User: The target is a DUF2249 domain-containing protein from an unclassified Acidovorax.

Target sequence: MNTPQTPSATVDLRSVAPHNRHSLVFTTFKVLPPGAALEVINDHNPLPLRGQFDSGLFGAFSWTALENGPEQWRVEIVKPADSKPVHGVDSCCGACGG

Starting binder: SLKEEFIPVNALKNGKPIPKTLRIIYDDPDVRGVYVGSVDLEEDTLFIILLTKENKVYVKIVPIKEGSVTMTIEKNGKEKEVKVKYELLDN

Expert: All the structures and binding outcomes here are computed predictions, not measurements.

User: The first design makes the binder replacements F47K, V59F and I61L. Phe47 rests against target Asn20 and Leu24, Val59 meets Thr28, and Ile61 grazes Ser15, Val16 and Leu24. Does this favour or disfavour binding?

Expert: It strongly disfavours predicted binding, and no reliable pose emerges. A charge beside target Leu24 or crowding at Thr28 could be responsible.

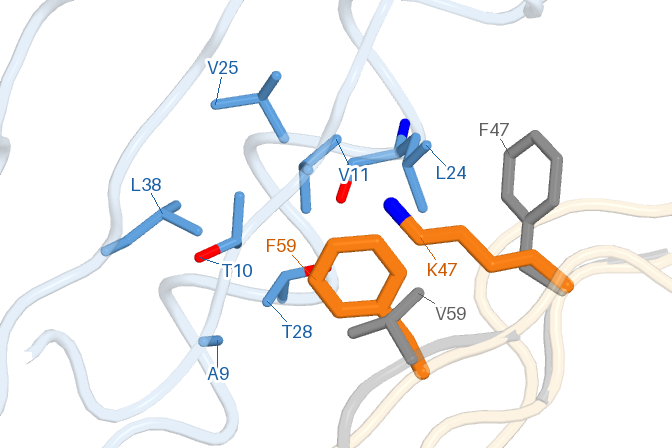
F47K and V59F overlaid on the earlier pose near Leu24 and Thr28, with old side chains gray, new ones orange and target residues blue. Here and below, any dashes link polar atoms that lie close in one sampled model; the text follows the consensus of the predictions, so the two can differ.

User: Is a design with L12I and F47V worth pursuing? Binder Leu12 brushes target His19 and Asn20, while Phe47 meets Asn20 and Leu24.

Expert: No, it is predicted to bind far worse. The binder shifts, Val47 keeps only target Leu24, Ile12 has no lasting contact, and Glu43 leaves target Ala17. Valine may be a poor substitute for a flat ring.

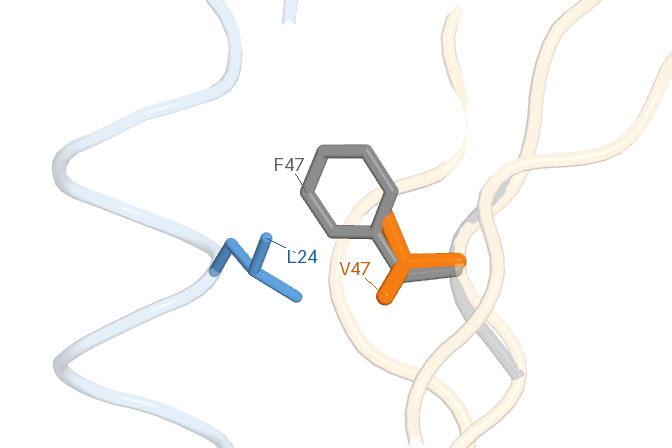
F47V beside target Leu24, with the old binder overlaid on the new pose.

User: Binder Val57 touches target Ala9 and Leu32 and forms a backbone hydrogen bond with Ser8, while Val59 meets Thr28. Is V57A with V59E harmful or helpful?

Expert: Very harmful, apparently, with no dependable pose predicted. Alanine offers less nonpolar surface, and glutamate may bury an unpaired charge.

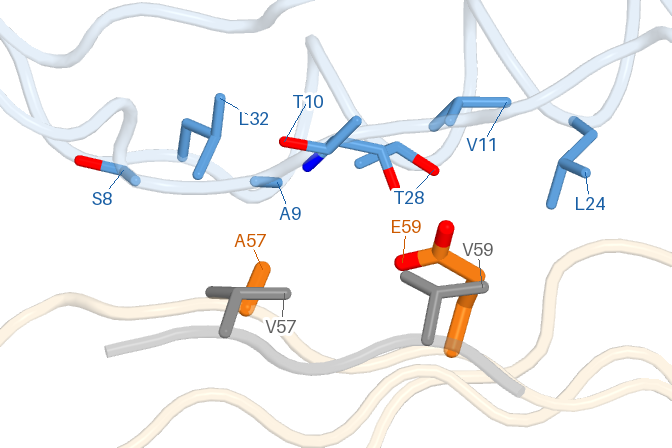
V57A and V59E near target Ser8, Ala9, Thr28 and Leu32.

User: What are G37W and F47W likely to do? Binder Gly37 skims target Thr27, and Phe47 lies against Asn20 and Leu24.

Expert: They are expected to diminish binding sharply, and the binder's placement becomes uncertain. Two tryptophans may be too bulky against the target helix.

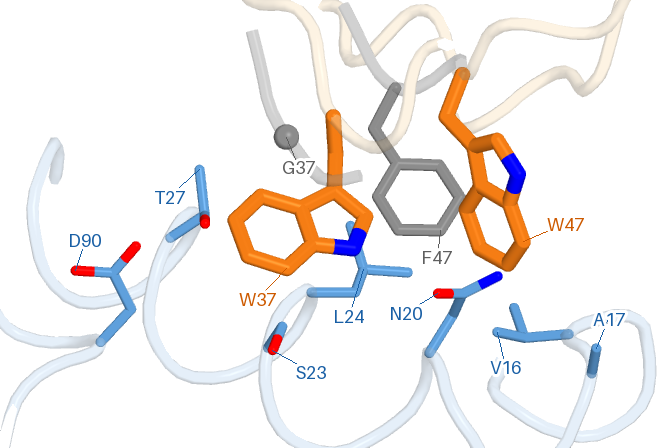
F47W and G37W near target Asn20, Ser23, Leu24 and Thr27.

User: Comment on Y35Q with K56I. Binder Tyr35 leans on target Val31, and Lys56 just reaches Ser8.

Expert: The pair heavily disfavours modelled binding and leaves no trustworthy pose. Losing the aromatic cover over target Val31 is a plausible cause, though K56I may contribute.

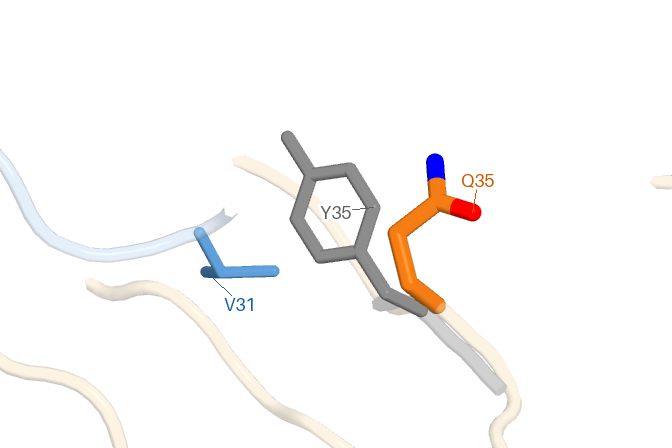
Y35Q near target Val31, overlaid on the earlier pose.

User: Is L12T, V36S and F47I worth pursuing? Binder Leu12 grazes target His19 and Asn20, Val36 grazes Thr27, and Phe47 meets Asn20 and Leu24.

Expert: No, predicted binding is worse. Ser36 still brushes target Thr27, Thr12 makes no stable contact, and Ile47 retains only Leu24. The pose moves, separating binder Ser38 from Asn20 and Glu43 from Ala17. Again, a branched side chain may replace the ring poorly.

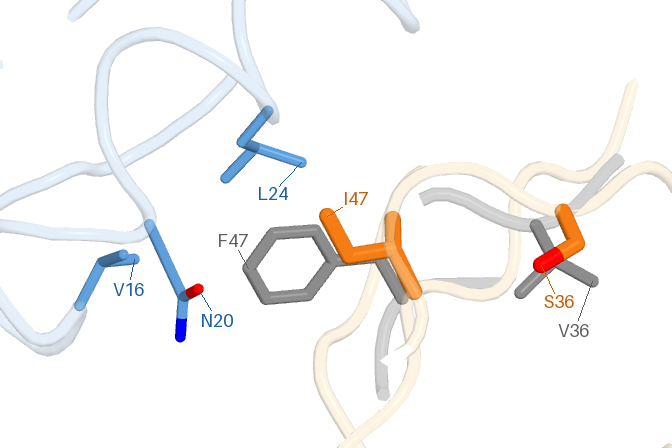
F47I and V36S with target Val16, Asn20 and Leu24.

User: Are F47T and V59L harmful or helpful? Binder Phe47 sits against target Asn20 and Leu24, and Val59 against Thr28.

Expert: Very harmful, by prediction, with no settled pose. Threonine may cover target Leu24 poorly, and position 59 may lack room for anything larger than valine.

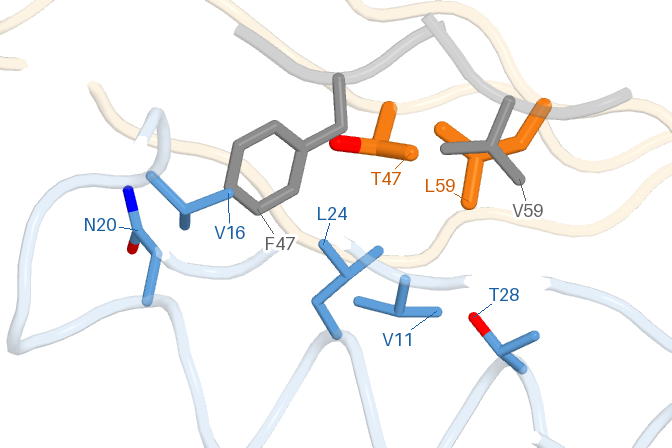
F47T and V59L near target Asn20, Leu24 and Thr28.

User: What are G37A and S38V likely to do? Binder Gly37 skims target Thr27, while Ser38 touches Asn20 and hydrogen-bonds to Ser23.

Expert: They are predicted to enhance binding, and this becomes the working design. Ala37 nestles against target Leu24 and Thr27, while Val38 contacts Asn20 and Ser23 without the hydrogen bond. The pose shifts, so binder Ile49 gains Thr28 and Glu43 loses Ala17. Modest added nonpolar bulk probably fits the helix more snugly, though neither replacement can be credited alone.

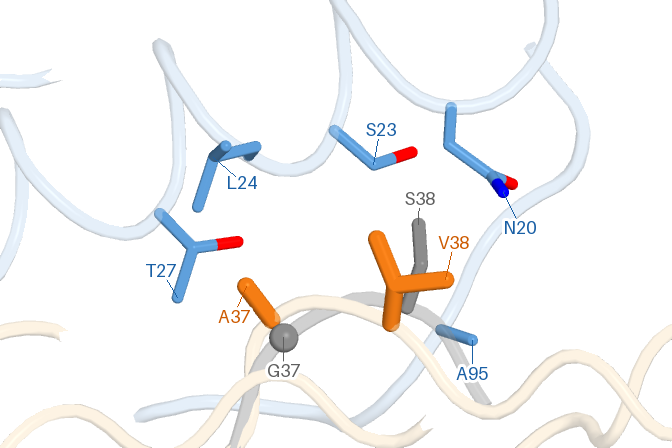
S38V and G37A near target Asn20, Ser23, Leu24 and Thr27, with the old binder overlaid on the new pose.

User: Do P8A and V39N favour or disfavour binding? Neither binder Pro8 nor Val39 consistently touches the target.

Expert: They strongly disfavour it in the prediction, which finds no convincing pose. Contacts don't explain this, but asparagine suits strands less well than valine and may unsettle the binder's sheet.

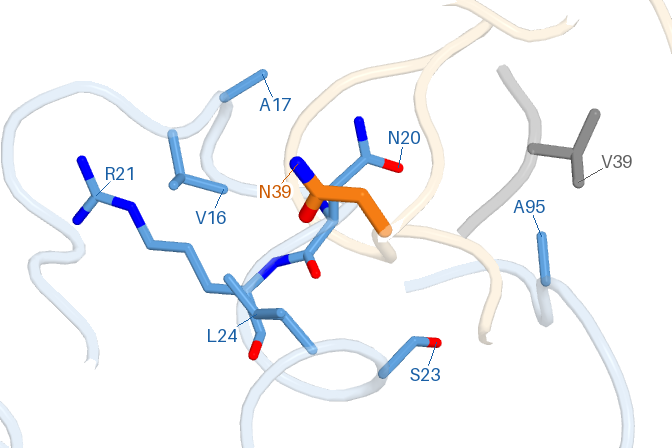
V39N overlaid on the earlier pose near target Asn20, Ser23 and Leu24.

User: Is E43L with V84I worth pursuing? Binder Glu43, in a loop, and Val84, in a strand, have no regular target contact in the working design.

Expert: Yes, it is predicted to bind better, and both replacements carry forward. Leu43 lightly touches target Ala17, His19 and Asn20, while Ile84 stays off the interface. Leucine may be easier to bury there than glutamate, but such light contacts are only a partial explanation.

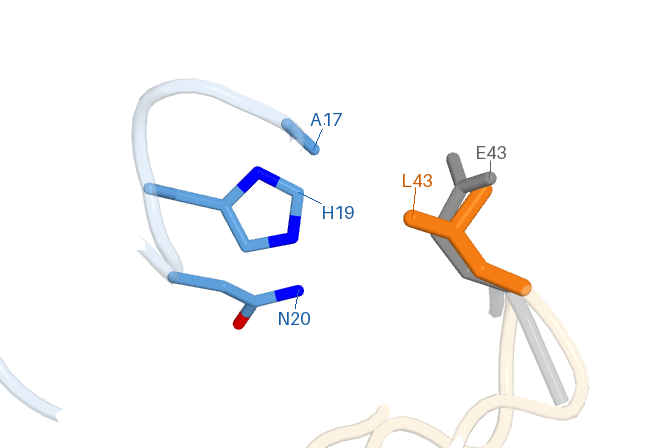
E43L beside target Ala17, His19 and Asn20.

User: Binder Val36 now forms a backbone hydrogen bond with target Gly94, and Val39 makes no lasting contact. Are V36H and V39Y harmful or helpful?

Expert: Very harmful, the prediction suggests. The binder moves, His36 loses that bond and only grazes target Thr27, and Tyr39 gains nothing. These valines may help shape the strand that faces the helix.

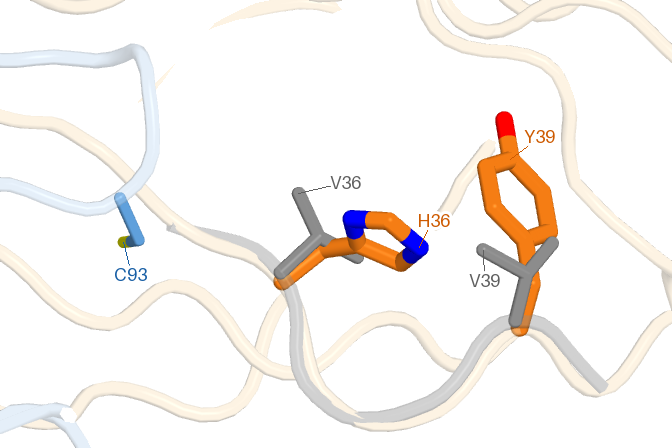
V36H and V39Y with target Cys93.

User: What are F47Y, I49L and K56E likely to do? Binder Phe47 now touches target Val16, Asn20 and Leu24, Ile49 meets Thr27, Thr28 and Val31, and Lys56 brushes Ser8.

Expert: They are expected to diminish binding. The pose shifts, Tyr47 loses target Asn20, Leu49 keeps the same partners, and Glu56 skims Pro7 and Ser8. The added hydroxyl or leucine's different branching may fit less well, but the contacts single out no cause.

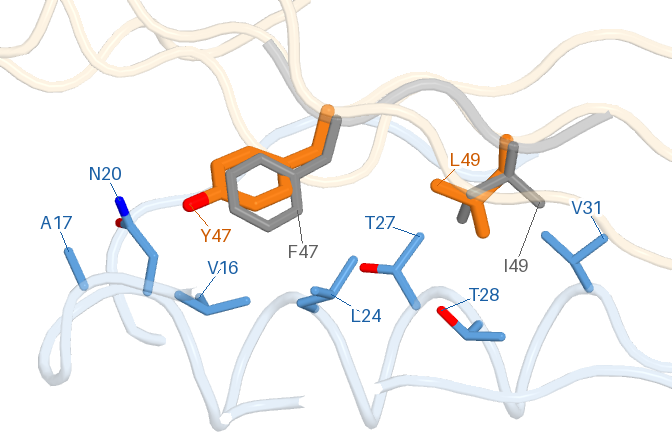
I49L and F47Y near target Val16, Leu24, Thr27, Thr28 and Val31.

User: Comment on V9L with I49Y. Binder Val9 has no consistent target contact, while Ile49 lies against Thr27, Thr28 and Val31.

Expert: They greatly disfavour computed binding, leaving the pose unresolved. Tyrosine is probably too large for the space isoleucine fills, although V9L could also matter.

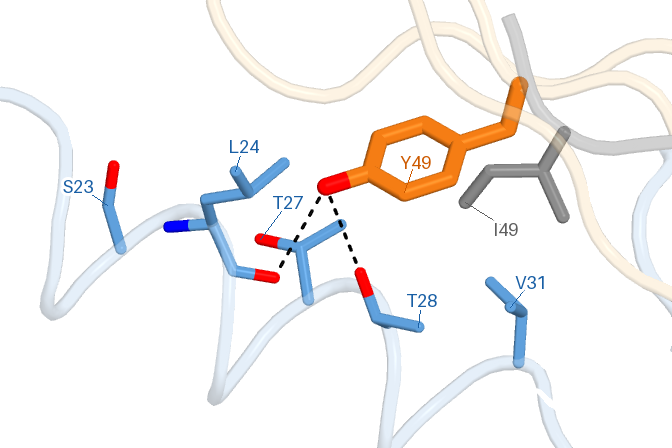
I49Y near target Thr27, Thr28 and Val31.

User: Is L12I, F47H and N55G worth pursuing? Binder Leu12 grazes target Asn20, Phe47 meets Val16, Asn20 and Leu24, and Asn55 rests on Pro33.

Expert: Yes, predicted binding is better, and this becomes the working design. His47 keeps only target Leu24, Ile12 has no stable contact, and Gly55 brushes Ser8 and Pro33. These sparser contacts don't explain the gain. Histidine may suit the partly polar surroundings as a smaller flat ring, and glycine may ease a backbone turn.

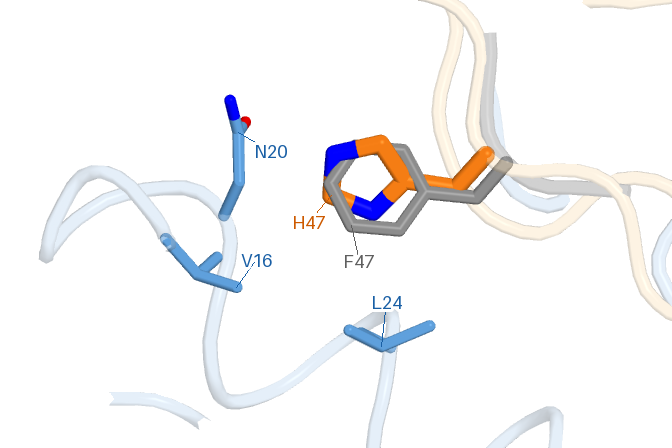
F47H near target Val16, Asn20 and Leu24.

User: Are P8D and H47F harmful or helpful? Binder Pro8 now just reaches target Ala95, and His47 lies against Leu24.

Expert: Harmful, apparently, as modelled binding weakens. Asp8 still grazes target Ala95, and Phe47 touches Val16 as well as Leu24. Either the aspartate carries a cost or histidine fits better despite touching less.

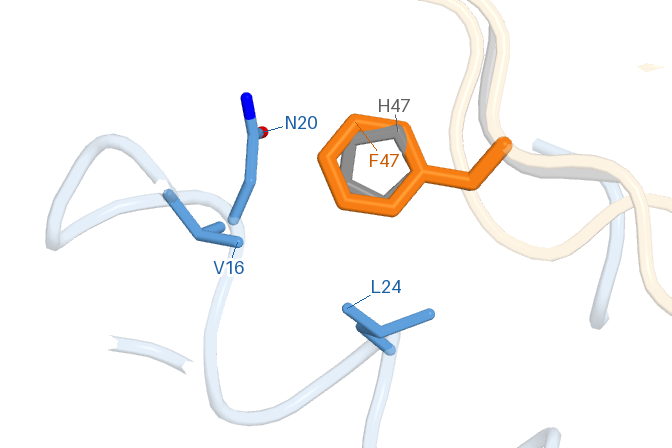
H47F near target Val16, Asn20 and Leu24.

User: What are P8D and I12L likely to do? Binder Pro8 skims target Ala95, and Ile12 has no regular contact.

Expert: Likely very little. Predicted binding is about the same, and the working design stays. The pose shifts, Asp8 loses target Ala95, and Leu12 brushes Asn20. Unless the replacements offset each other, both are tolerated, which points to H47F as the cause of the previous drop.

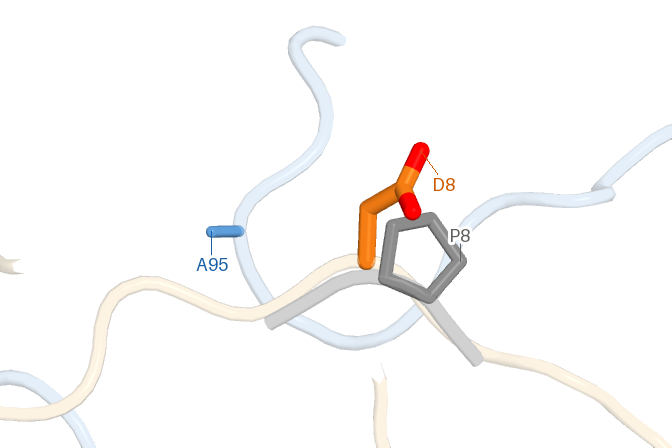
P8D near target Ala95.

User: Which design is best overall?

Expert: It is the one carrying L12I, G37A, S38V, E43L, F47H, N55G and V84I. It is predicted to bind far better than the start, with a confidently modelled interface.

Final binder: SLKEEFIPVNAIKNGKPIPKTLRIIYDDPDVRGVYVAVVDLELDTLHIILLTKEGKVYVKIVPIKEGSVTMTIEKNGKEKEVKIKYELLDN

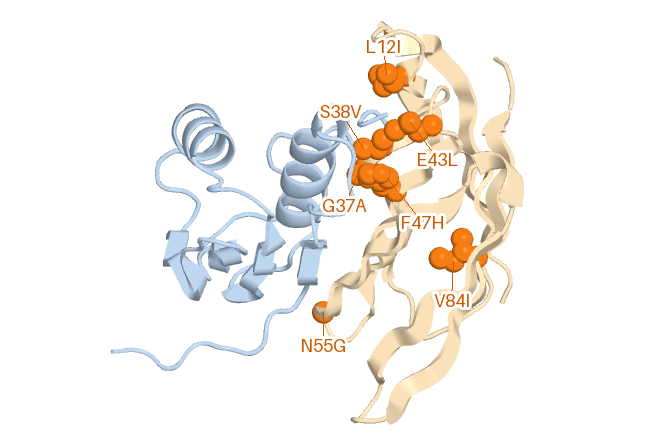
The final complex, with the target pale blue, the binder pale orange and side chains that differ from the start as orange spheres.

User: What does this target want from a binder?

Expert: The predictions favour a closely fitting, mostly nonpolar sheet against the target helix from His19 to Val31. On the binder, that means small Ala37 against Leu24 and Thr27, compact Val38 against Asn20, and the modest ring of His47 against Leu24. Branched Ile49 covers Thr27, Thr28 and Val31, with aromatic Tyr35 also on Val31 and Leu51 on Val31 and Pro33.

At the edges, binder Asp40 hydrogen-bonds to target His19 and Asn20, and Ile7 meets Ala95. Val57 bonds through its backbone to Ser8 while touching Ala9, Val31 and Leu32.

The predictions argue against large rings at binder positions 37 and 49, lysine, tryptophan, tyrosine or branched side chains at 47, and bulk or charge at 59. They also favour keeping Tyr35 and the valines at 36, 39 and 57. Because every design changes several residues together, these individual preferences remain inferences.